# Designing a nanobody against the ribonuclease P protein component

The target is the ribonuclease P protein component from an Acidimicrobiaceae bacterium.

Target sequence: MPSSKRSSPFVSLIKSLVKRKDFLVLQRDGQRVRRGPIQVQFLSSIKSEDVNSVFVGYAISRNVGSAVFRNKIRRQLREIMSQIYKSDADFPKGNYLVRVFPNIKKKSFLEMNTAVNEVINELKKNGI

Starting nanobody, numbered sequentially rather than by an antibody scheme: QVQLQESGGGVVGPGGSLRLACAFSGRTFSKYHMAWFRQTPGEERDFVAAIYGRGGSTSYGDFVEGRFTITRDNAKNTVNLQMNFLKPEDTADYYCAARRVFSSSPSGFYWGQGTQVTVSS

Modelled complex:
């Protein structure tokens, strides 16, 4: 893809939240929004190079299920977040900690997708 | 409207210290990240330090190397930057910045007018 033309790799990708201090800040100060077994903690970025980016980290504790199950859930949630991001120009830019609770075992992919969409929509309302 | 007013800039020798202050008014202070940036003519603003929302978690630019400390006083609606062991490379205009903690917009910064720091022999 041409680097200077109509497409920019920057606008199409969610980035991984990797630094331990960024997880800690989200845990302390992030806005919590929950729908069923899915909770998001959200905080805007303050560094100028990050303000147009979406960073996502996932916290899925051992009590949710086996390692295989937790990896499946993580993969499904990553796909859901990516699809919403690609289809929604108003996806809130910032830092996300996605947390999952054991009741996720009772939810279909469609129900998880609905829950995540509701979380994103609530964040938009709160972000004025 | 958010209003920011910096103070405390000046001229010091290498190795010296300065304390910058920023007064915040017009909105609820606890709903804003506070930060300091710096800029030399013709260059982009460099991130210096941030203090996050109500929790007081902090972050610093790599060049700070432990020499600066950002603090906020929610009772006085001020943020301070203590700058120690100043180097000639720290010479710049220093800007206070604020951004809503839950802003979804990439353009949601408020800026002060800046205060000059000059480190010269």
């Amino acid at each position: 893809m041409p680097s200077s033309k109509r497409s920019s790799p920057f606008v199409s990708l969610i980035k991984s939240l990797v630094k331990r201090k960024d997880f800690l800040v989200l845990q302390r100060d992030g806005q919590r929004v929950r729908r069923g077994p899915i909770q998001v903690q959200f905080l805007s970025s303050i560094k100028s190079e990050d303000v147009n980016s979406v960073f996502v980290g996932y916290a899925i504790s051992r009590n949710v299920g086996s390692a295989v199950f937790r990896n499946k859930i993580r993969r499904q949630l990553r796909e859901i977040m990516s699809q919403i991001y690609k289809s929604d120009a108003d996806f809130p830019k910032g830092n996300y900690l996605v947390r999952v609770f054991p009741n996720i075992k009772k939810k279909s992919f469609l129900e998880m997708n609905t829950a995540v969409n509701e979380v994103i929509n609530e964040l938009k309302k709160n972000g004025i | 409207q958010v209003q920011l007013q910096e103070s405390g800039g000046g001229v010091v020798g290498p190795g010296g210290s300065l304390r910058l202050a920023c007064a915040f008014s017009g909105r609820t202070f606890s709903k804003y990240h506070m930060a300091w940036f710096r800029q030399t003519p013709g260059e982009e603003r460099d991130f210096v330090a941030a203090i996050y929302g109500r929790g007081g978690s902090t972050s610093y630019g790599d060049f700070v190397e432990g020499r600066f400390t950002i603090t906020r006083d929610n009772a006085k609606n001020t943020v301070n930057l203590q700058m120690n062991f100043l180097k000639p490379e720290d010479t710049a205009d220093y800007y206070c910045a604020a951004r809503r903690v839950f802003s979804s917009s990439p353009s949601g910064f408020y800026w002060g007018q800046g205060t000059q720091v000059t480190v010269s022999s």

Every structure and every effect on binding described here is computed, not measured.

1. The starting nanobody is the template, the best design so far. Its S57 touches target V25 and hydrogen-bonds to R28, S59 grazes target K21 and K47, and F102 rests on target Q31 and L43. How should S57M+S59N+F102W rank against the template in predicted binding? Below it. No reliable pose emerges, though losing the serine hydroxyl at 57 and enlarging the ring at 102 are possible causes.

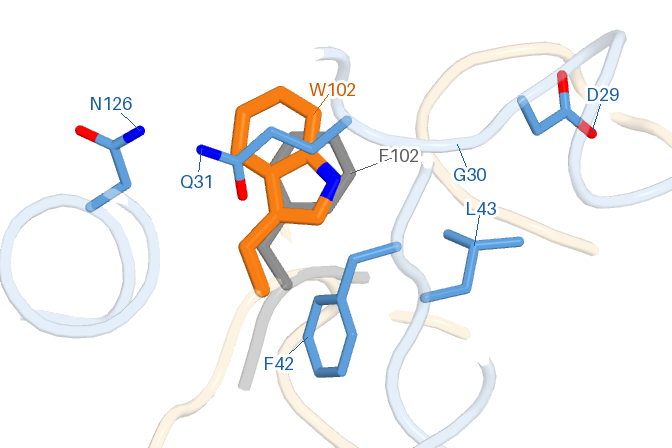
F102W near target Q31, F42 and L43, with the old side chain gray, the new one orange and target residues blue. Here and below, any dashes link polar atoms that lie close in one sampled model; some don't hold up in repeat predictions, and the text doesn't count them.

2. Binder A50 and Y52 both contact target I46, Y52 also meets V25, and binder R99 bonds to the target's S45 backbone and touches V51. If the template acquires A50Y+Y52I+R99P, which way would predicted binding move? Downward, most likely. The variant cannot be placed with confidence. Tyrosine may crowd I46, and proline cannot supply arginine's hydrogen bond.

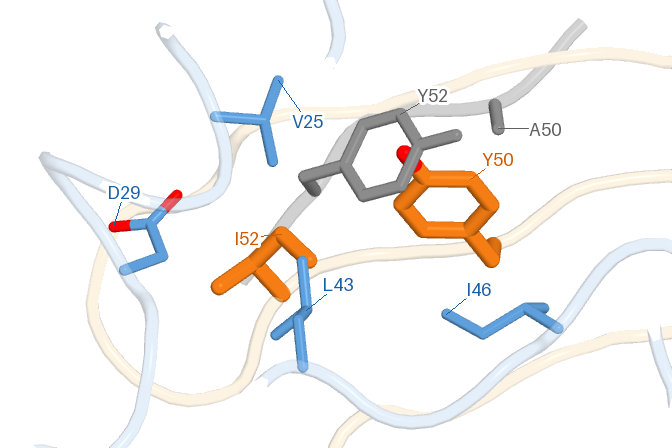
Y52I and A50Y beside target V25, L43 and I46.

3. Binder Y52 lies against target V25 and I46, F102 against Q31 and L43, and F109 against I46 and V51. In your opinion, does Y52D+F102N+F109V push predicted affinity up or down? Down. The binding arrangement becomes uncertain, perhaps because smaller side chains cover this largely nonpolar surface less well than the aromatic rings.

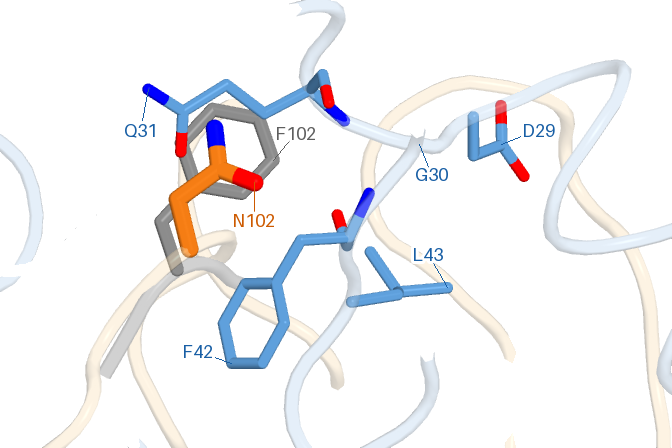
F102N overlaid on the template's pose, near target Q31, F42 and L43.

4. In the CDR3 loop, R99 engages target S45 and V51, F102 meets Q31 and L43, and S103 brushes F42, S44, K93 and G127. Where should R99G+F102L+S103L rank in modelled binding? Below the template. There is no dependable pose to inspect, but glycine may both give up arginine's contacts and loosen the loop.

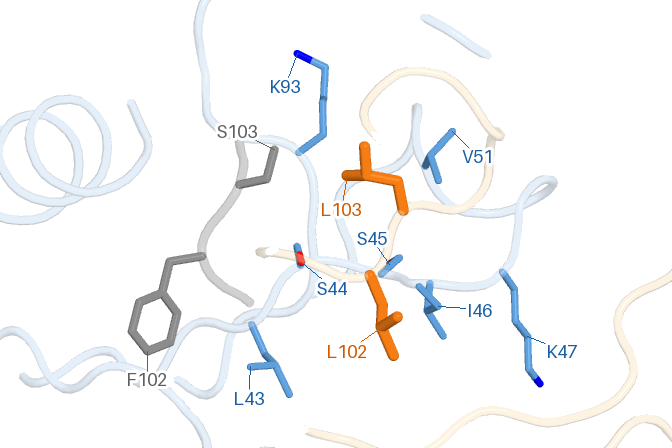
F102L and S103L overlaid on the template's pose, near target L43, S44 and K93.

5. Binder Y52 covers target V25 and I46, the G55 backbone bonds to target D29, and S104 touches target P92. With Y52F+G55L+S104R, which direction would computed binding take? Probably downward. No convincing complex forms in the model, so contacts cannot show whether the missing hydroxyl or the added bulk is responsible.

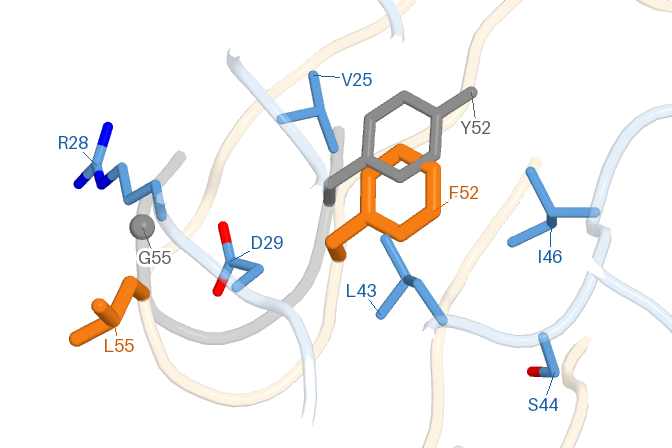
Y52F and G55L near target V25, R28 and D29.

6. Binder M34 has no steady target contact, S103 skims target F42, S44, K93 and G127, and F109 leans on target I46 and V51. Would you expect M34F+S103T+F109R to push affinity up or down? Up, by a large predicted margin, and this variant becomes the template. R109 keeps touching I46 and V51 and adds hydrogen bonds to the I46 and S48 backbone. Binder R99 gains contact with I46 and a bond to the V51 backbone, while framework F37 reaches target K47.

Arginine plausibly suits this target loop because its long stem packs while its tip donates hydrogen bonds to exposed carbonyls. F34 and T103 barely meet the target, but they could shape the binder's loops, so the credit cannot be divided.

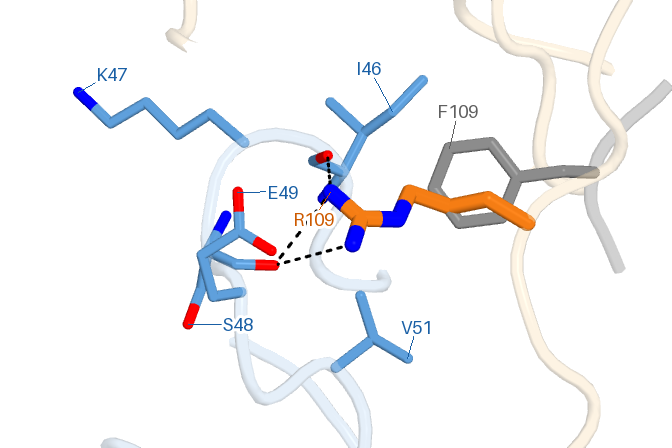
F109R beside target I46, S48 and V51.

7. In the new template, Y52 contacts target V25, D29, L43 and I46, S57 touches V25 and bonds to D29, and S107 grazes V51. How should Y52W+S57Q+S107E rank in predicted binding? Below the template. W52 keeps only V25 and L43, Q57 loses the bonds to D29, and E107 finds no steady partner. The larger residues seem to fit less closely around D29.

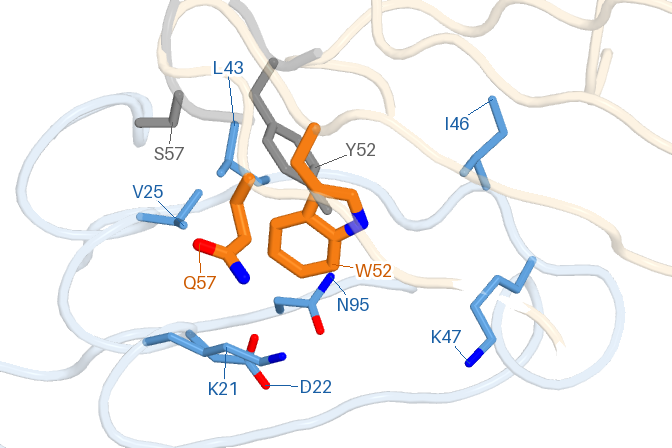
Y52W and S57Q near target V25, L43 and I46.

8. Binder A97 barely reaches target I46, S104 touches target K124, and R109 holds the target loop at I46, S48 and V51. Supposing the template takes A97M+S104P+R109Q, where would predicted binding go? Sharply downward. M97 now meets I46 and P104 meets P92, but Q109 has no lasting contact, and binder A35 and F37 lose target I46 and K47. Extra nonpolar packing apparently cannot make up for releasing this loop.

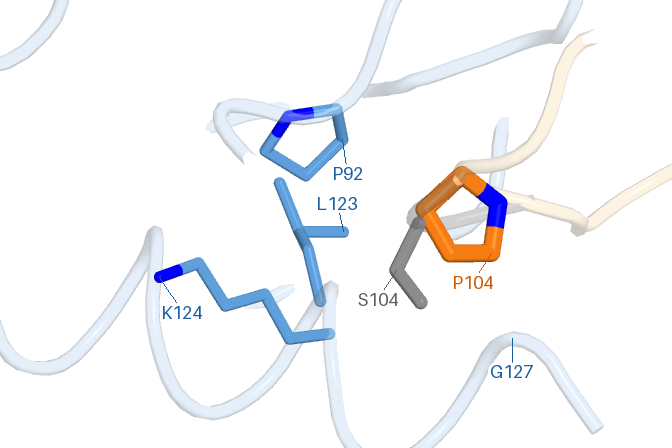
S104P near target P92, L123 and K124.

9. Binder G56 and S57 hydrogen-bond to target D29, S57 also touches V25, and R109 bonds to the target's I46 and S48 backbone. Do you think G56Y+S57V+R109G raises or lowers modelled affinity? It lowers it greatly. No trustworthy pose remains, possibly because the mutations disturb polar anchors on both sides of the site.

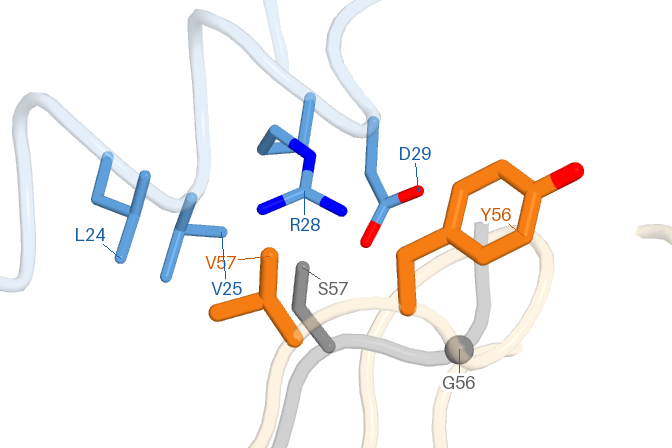
S57V and G56Y near target V25, R28 and D29.

10. Binder Y52 spans target V25, D29, L43 and I46, the G55 backbone bonds to R28 and D29, and F102 sits on Q31 and F42. Where should Y52I+G55R+F102L stand in predicted binding? Below the template. R55 keeps its backbone bonds and adds packing on R28 and D29, and L102 adds target N126. However, I52 loses D29 and I46, and the S57 backbone lets go of D29. Tyrosine's reach may matter more than the added contacts.

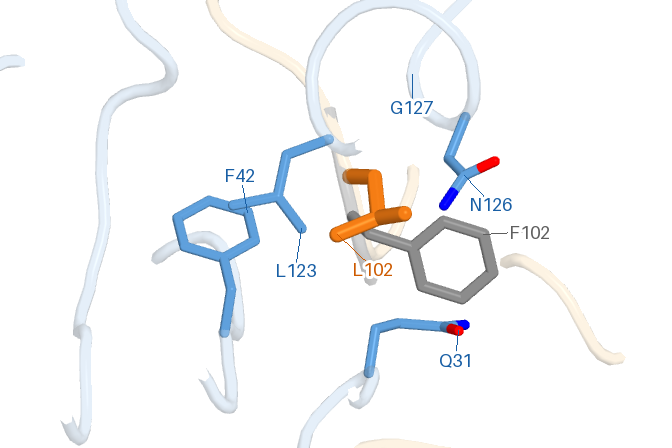
F102L near target Q31, F42 and N126.

11. Binder Y52 lies between target D29 and I46, R100 bonds through its backbone to target S44 and touches I128, and R109 grips the I46 loop. If the template gains Y52E+R100M+R109E, how would computed binding shift? Far downward, most likely. The pose is unresolved, but glutamate would probably be repelled by D29 at 52 and cannot donate bonds to carbonyls at 109.

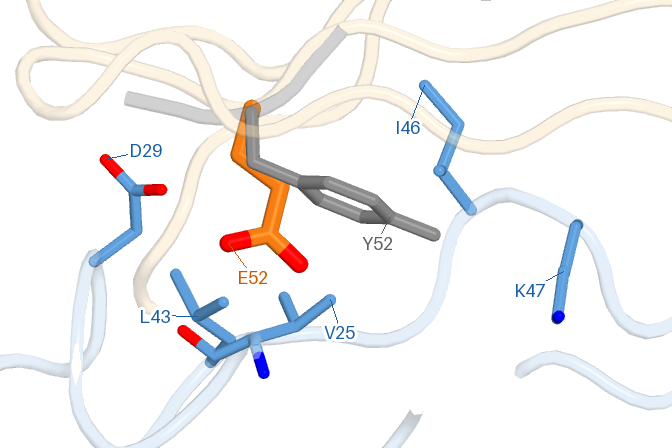
Y52E overlaid on the template's pose, near target V25, D29 and I46.

12. Binder A35 touches target I46, R99 contacts I46 and V51 and bonds to the S45 and V51 backbone, and S104 meets target K124. What is your view of A35V+R99P+S104N: predicted affinity up or down? Down, by a lot. The model finds no secure placement even with R109 present, which suggests that R99's bonds, or the room alanine leaves for I46, also matter.

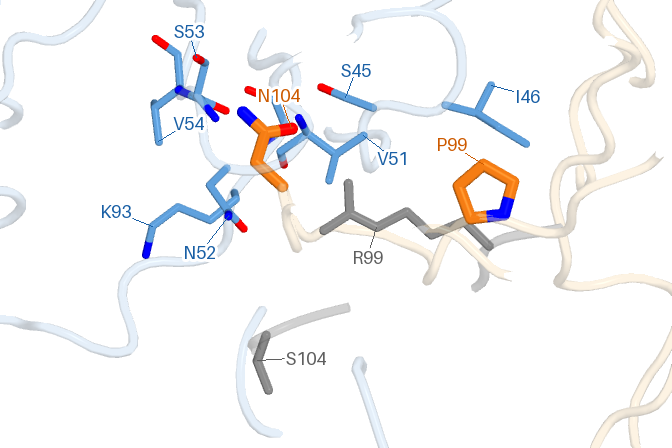
S104N and R99P overlaid on the template's pose, near target S45, I46 and V51.

13. Binder F102 rests on target Q31 and F42, G108 has no steady partner, and R109 bonds to the target's I46 and S48 backbone. How should F102L+G108F+R109F rank in modelled binding? Far below the template, with no credible pose. Returning to phenylalanine at 109 gives up side-chain hydrogen bonding, although the other mutations may share the blame.

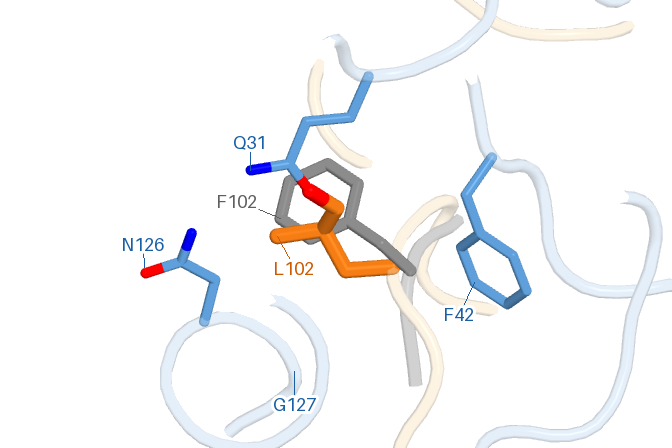
F102L beside target Q31, F42 and G127.

14. Binder F102 meets target Q31 and F42, S104 meets K124, and P106 only brushes N52. Were the template to carry F102K+S104T+P106A, which way would predicted binding go? Downward. K102 loses F42, while T104 keeps K124 and A106 remains peripheral. Binder H33 and V101 each lose bonding to the target's S44 backbone, suggesting that CDR3 sits differently without the aromatic ring or the stiff proline.

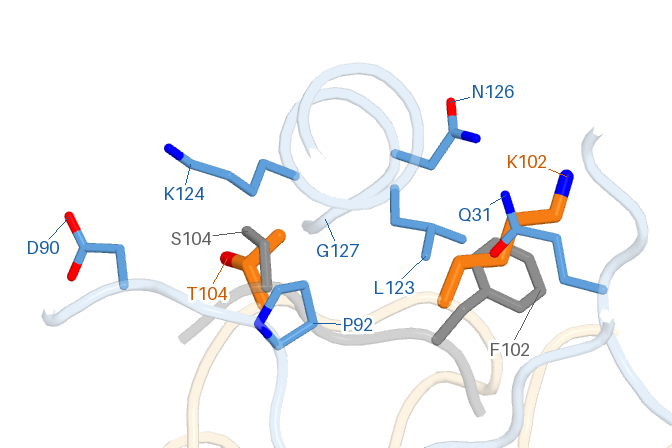
F102K and S104T near target Q31, P92 and K124.

15. Binder R54 grazes target D29, S57 touches V25 and bonds to D29, and P106 grazes target N52. Would you say R54K+S57N+P106D moves computed affinity up or down? Down. K54 still grazes D29, and N57 keeps serine's contacts and adds R28. D106 is out of steady contact and binder Y52 loses target L43, but these small changes do not clearly explain the decline.

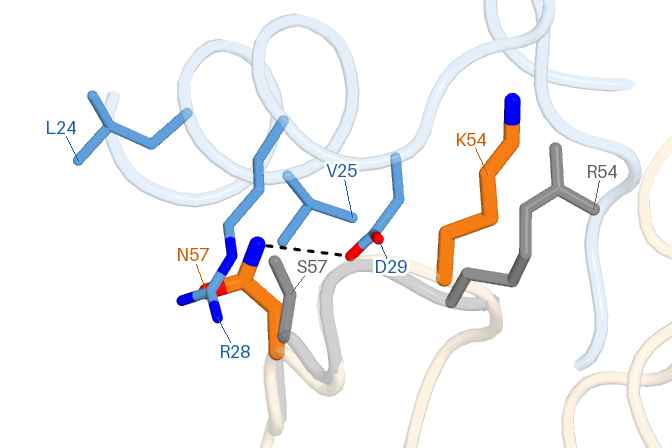
S57N and R54K near target V25, R28 and D29.

16. Binder Y52 covers target V25, D29, L43 and I46, S104 touches K124, and R109 engages I46, S48 and V51. Where should Y52R+S104K+R109Y fall in predicted binding? Far below the template. No pose is reliable. Arginine at 52 may suit the nonpolar patch poorly, lysine at 104 would face another positive charge, and tyrosine is unlikely to reproduce R109's bonding.

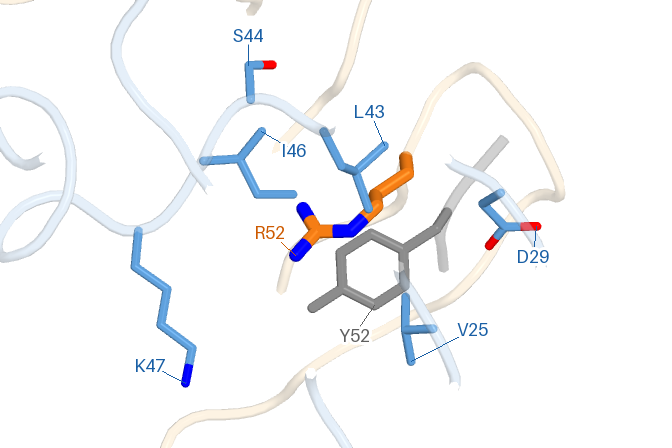
Y52R near target V25, D29, L43 and I46.

17. Binder H33 touches target L43 and I46 and bonds to S44, R54 grazes target D29, and the V101 backbone bonds to S44. If the template acquires H33D+R54S+V101I, which direction would predicted binding take? Upward, and this variant becomes the template. The pose shifts: D33 barely reaches I46 and I101 has no steady contact, but the S54 backbone bonds to D29. Binder R99 now bonds to S44, T58 bonds to target K21, and A50 regains I46.

Some bonds go, including those from R99 to V51, R100 to S44 and R109 to S48. The gain probably reflects the new seating as a whole and cannot be assigned to one mutation.

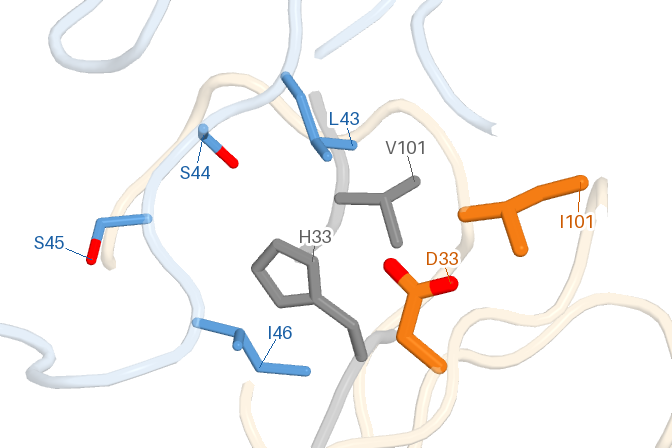
H33D and V101I near target L43, S44 and I46.

The best design overall combines M34F+S103T+F109R with H33D+R54S+V101I. Its predicted binding is far better than the starting nanobody's, and its modelled interface is moderately confident.

Final sequence: QVQLQESGGGVVGPGGSLRLACAFSGRTFSKYDFAWFRQTPGEERDFVAAIYGSGGSTSYGDFVEGRFTITRDNAKNTVNLQMNFLKPEDTADYYCAARRIFTSSPSGRYWGQGTQVTVSS

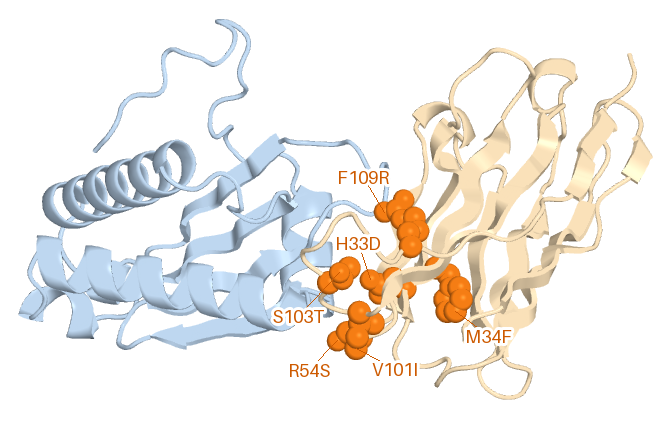
The whole final complex, with the target pale blue, the binder pale orange and the side chains that differ from the start as orange spheres.

What does this target want from a binder? Because mutations were always tested in groups, the preferences at single positions are inferences. The predictions favor surrounding target I46 with small A35 and A50, aromatic F47 and Y52, and the stem of R99, while F37 and F47 meet target K47. They also favor long hydrogen-bond donors along that loop: R99 for target S44 and S45, and R109 for the I46 backbone. Every variant that replaces R109 is predicted to bind far worse.

Around target D29, the predictions favor a compact CDR2 turn, S54 through S57, offering backbone bonds and a serine hydroxyl, with Y52 bridging to V25, L43 and I46. On the other flank, they favor phenylalanine at 102 against target G30 and Q31, and small polar T103 and S104 against S44, F42, P92 and L123. They disfavor variants that swap out Y52 or F102, enlarge G55, G56 or S57, or put proline or glycine at 99, and extra contacts do not appear to compensate for disturbing the grip on D29 and the I46 loop.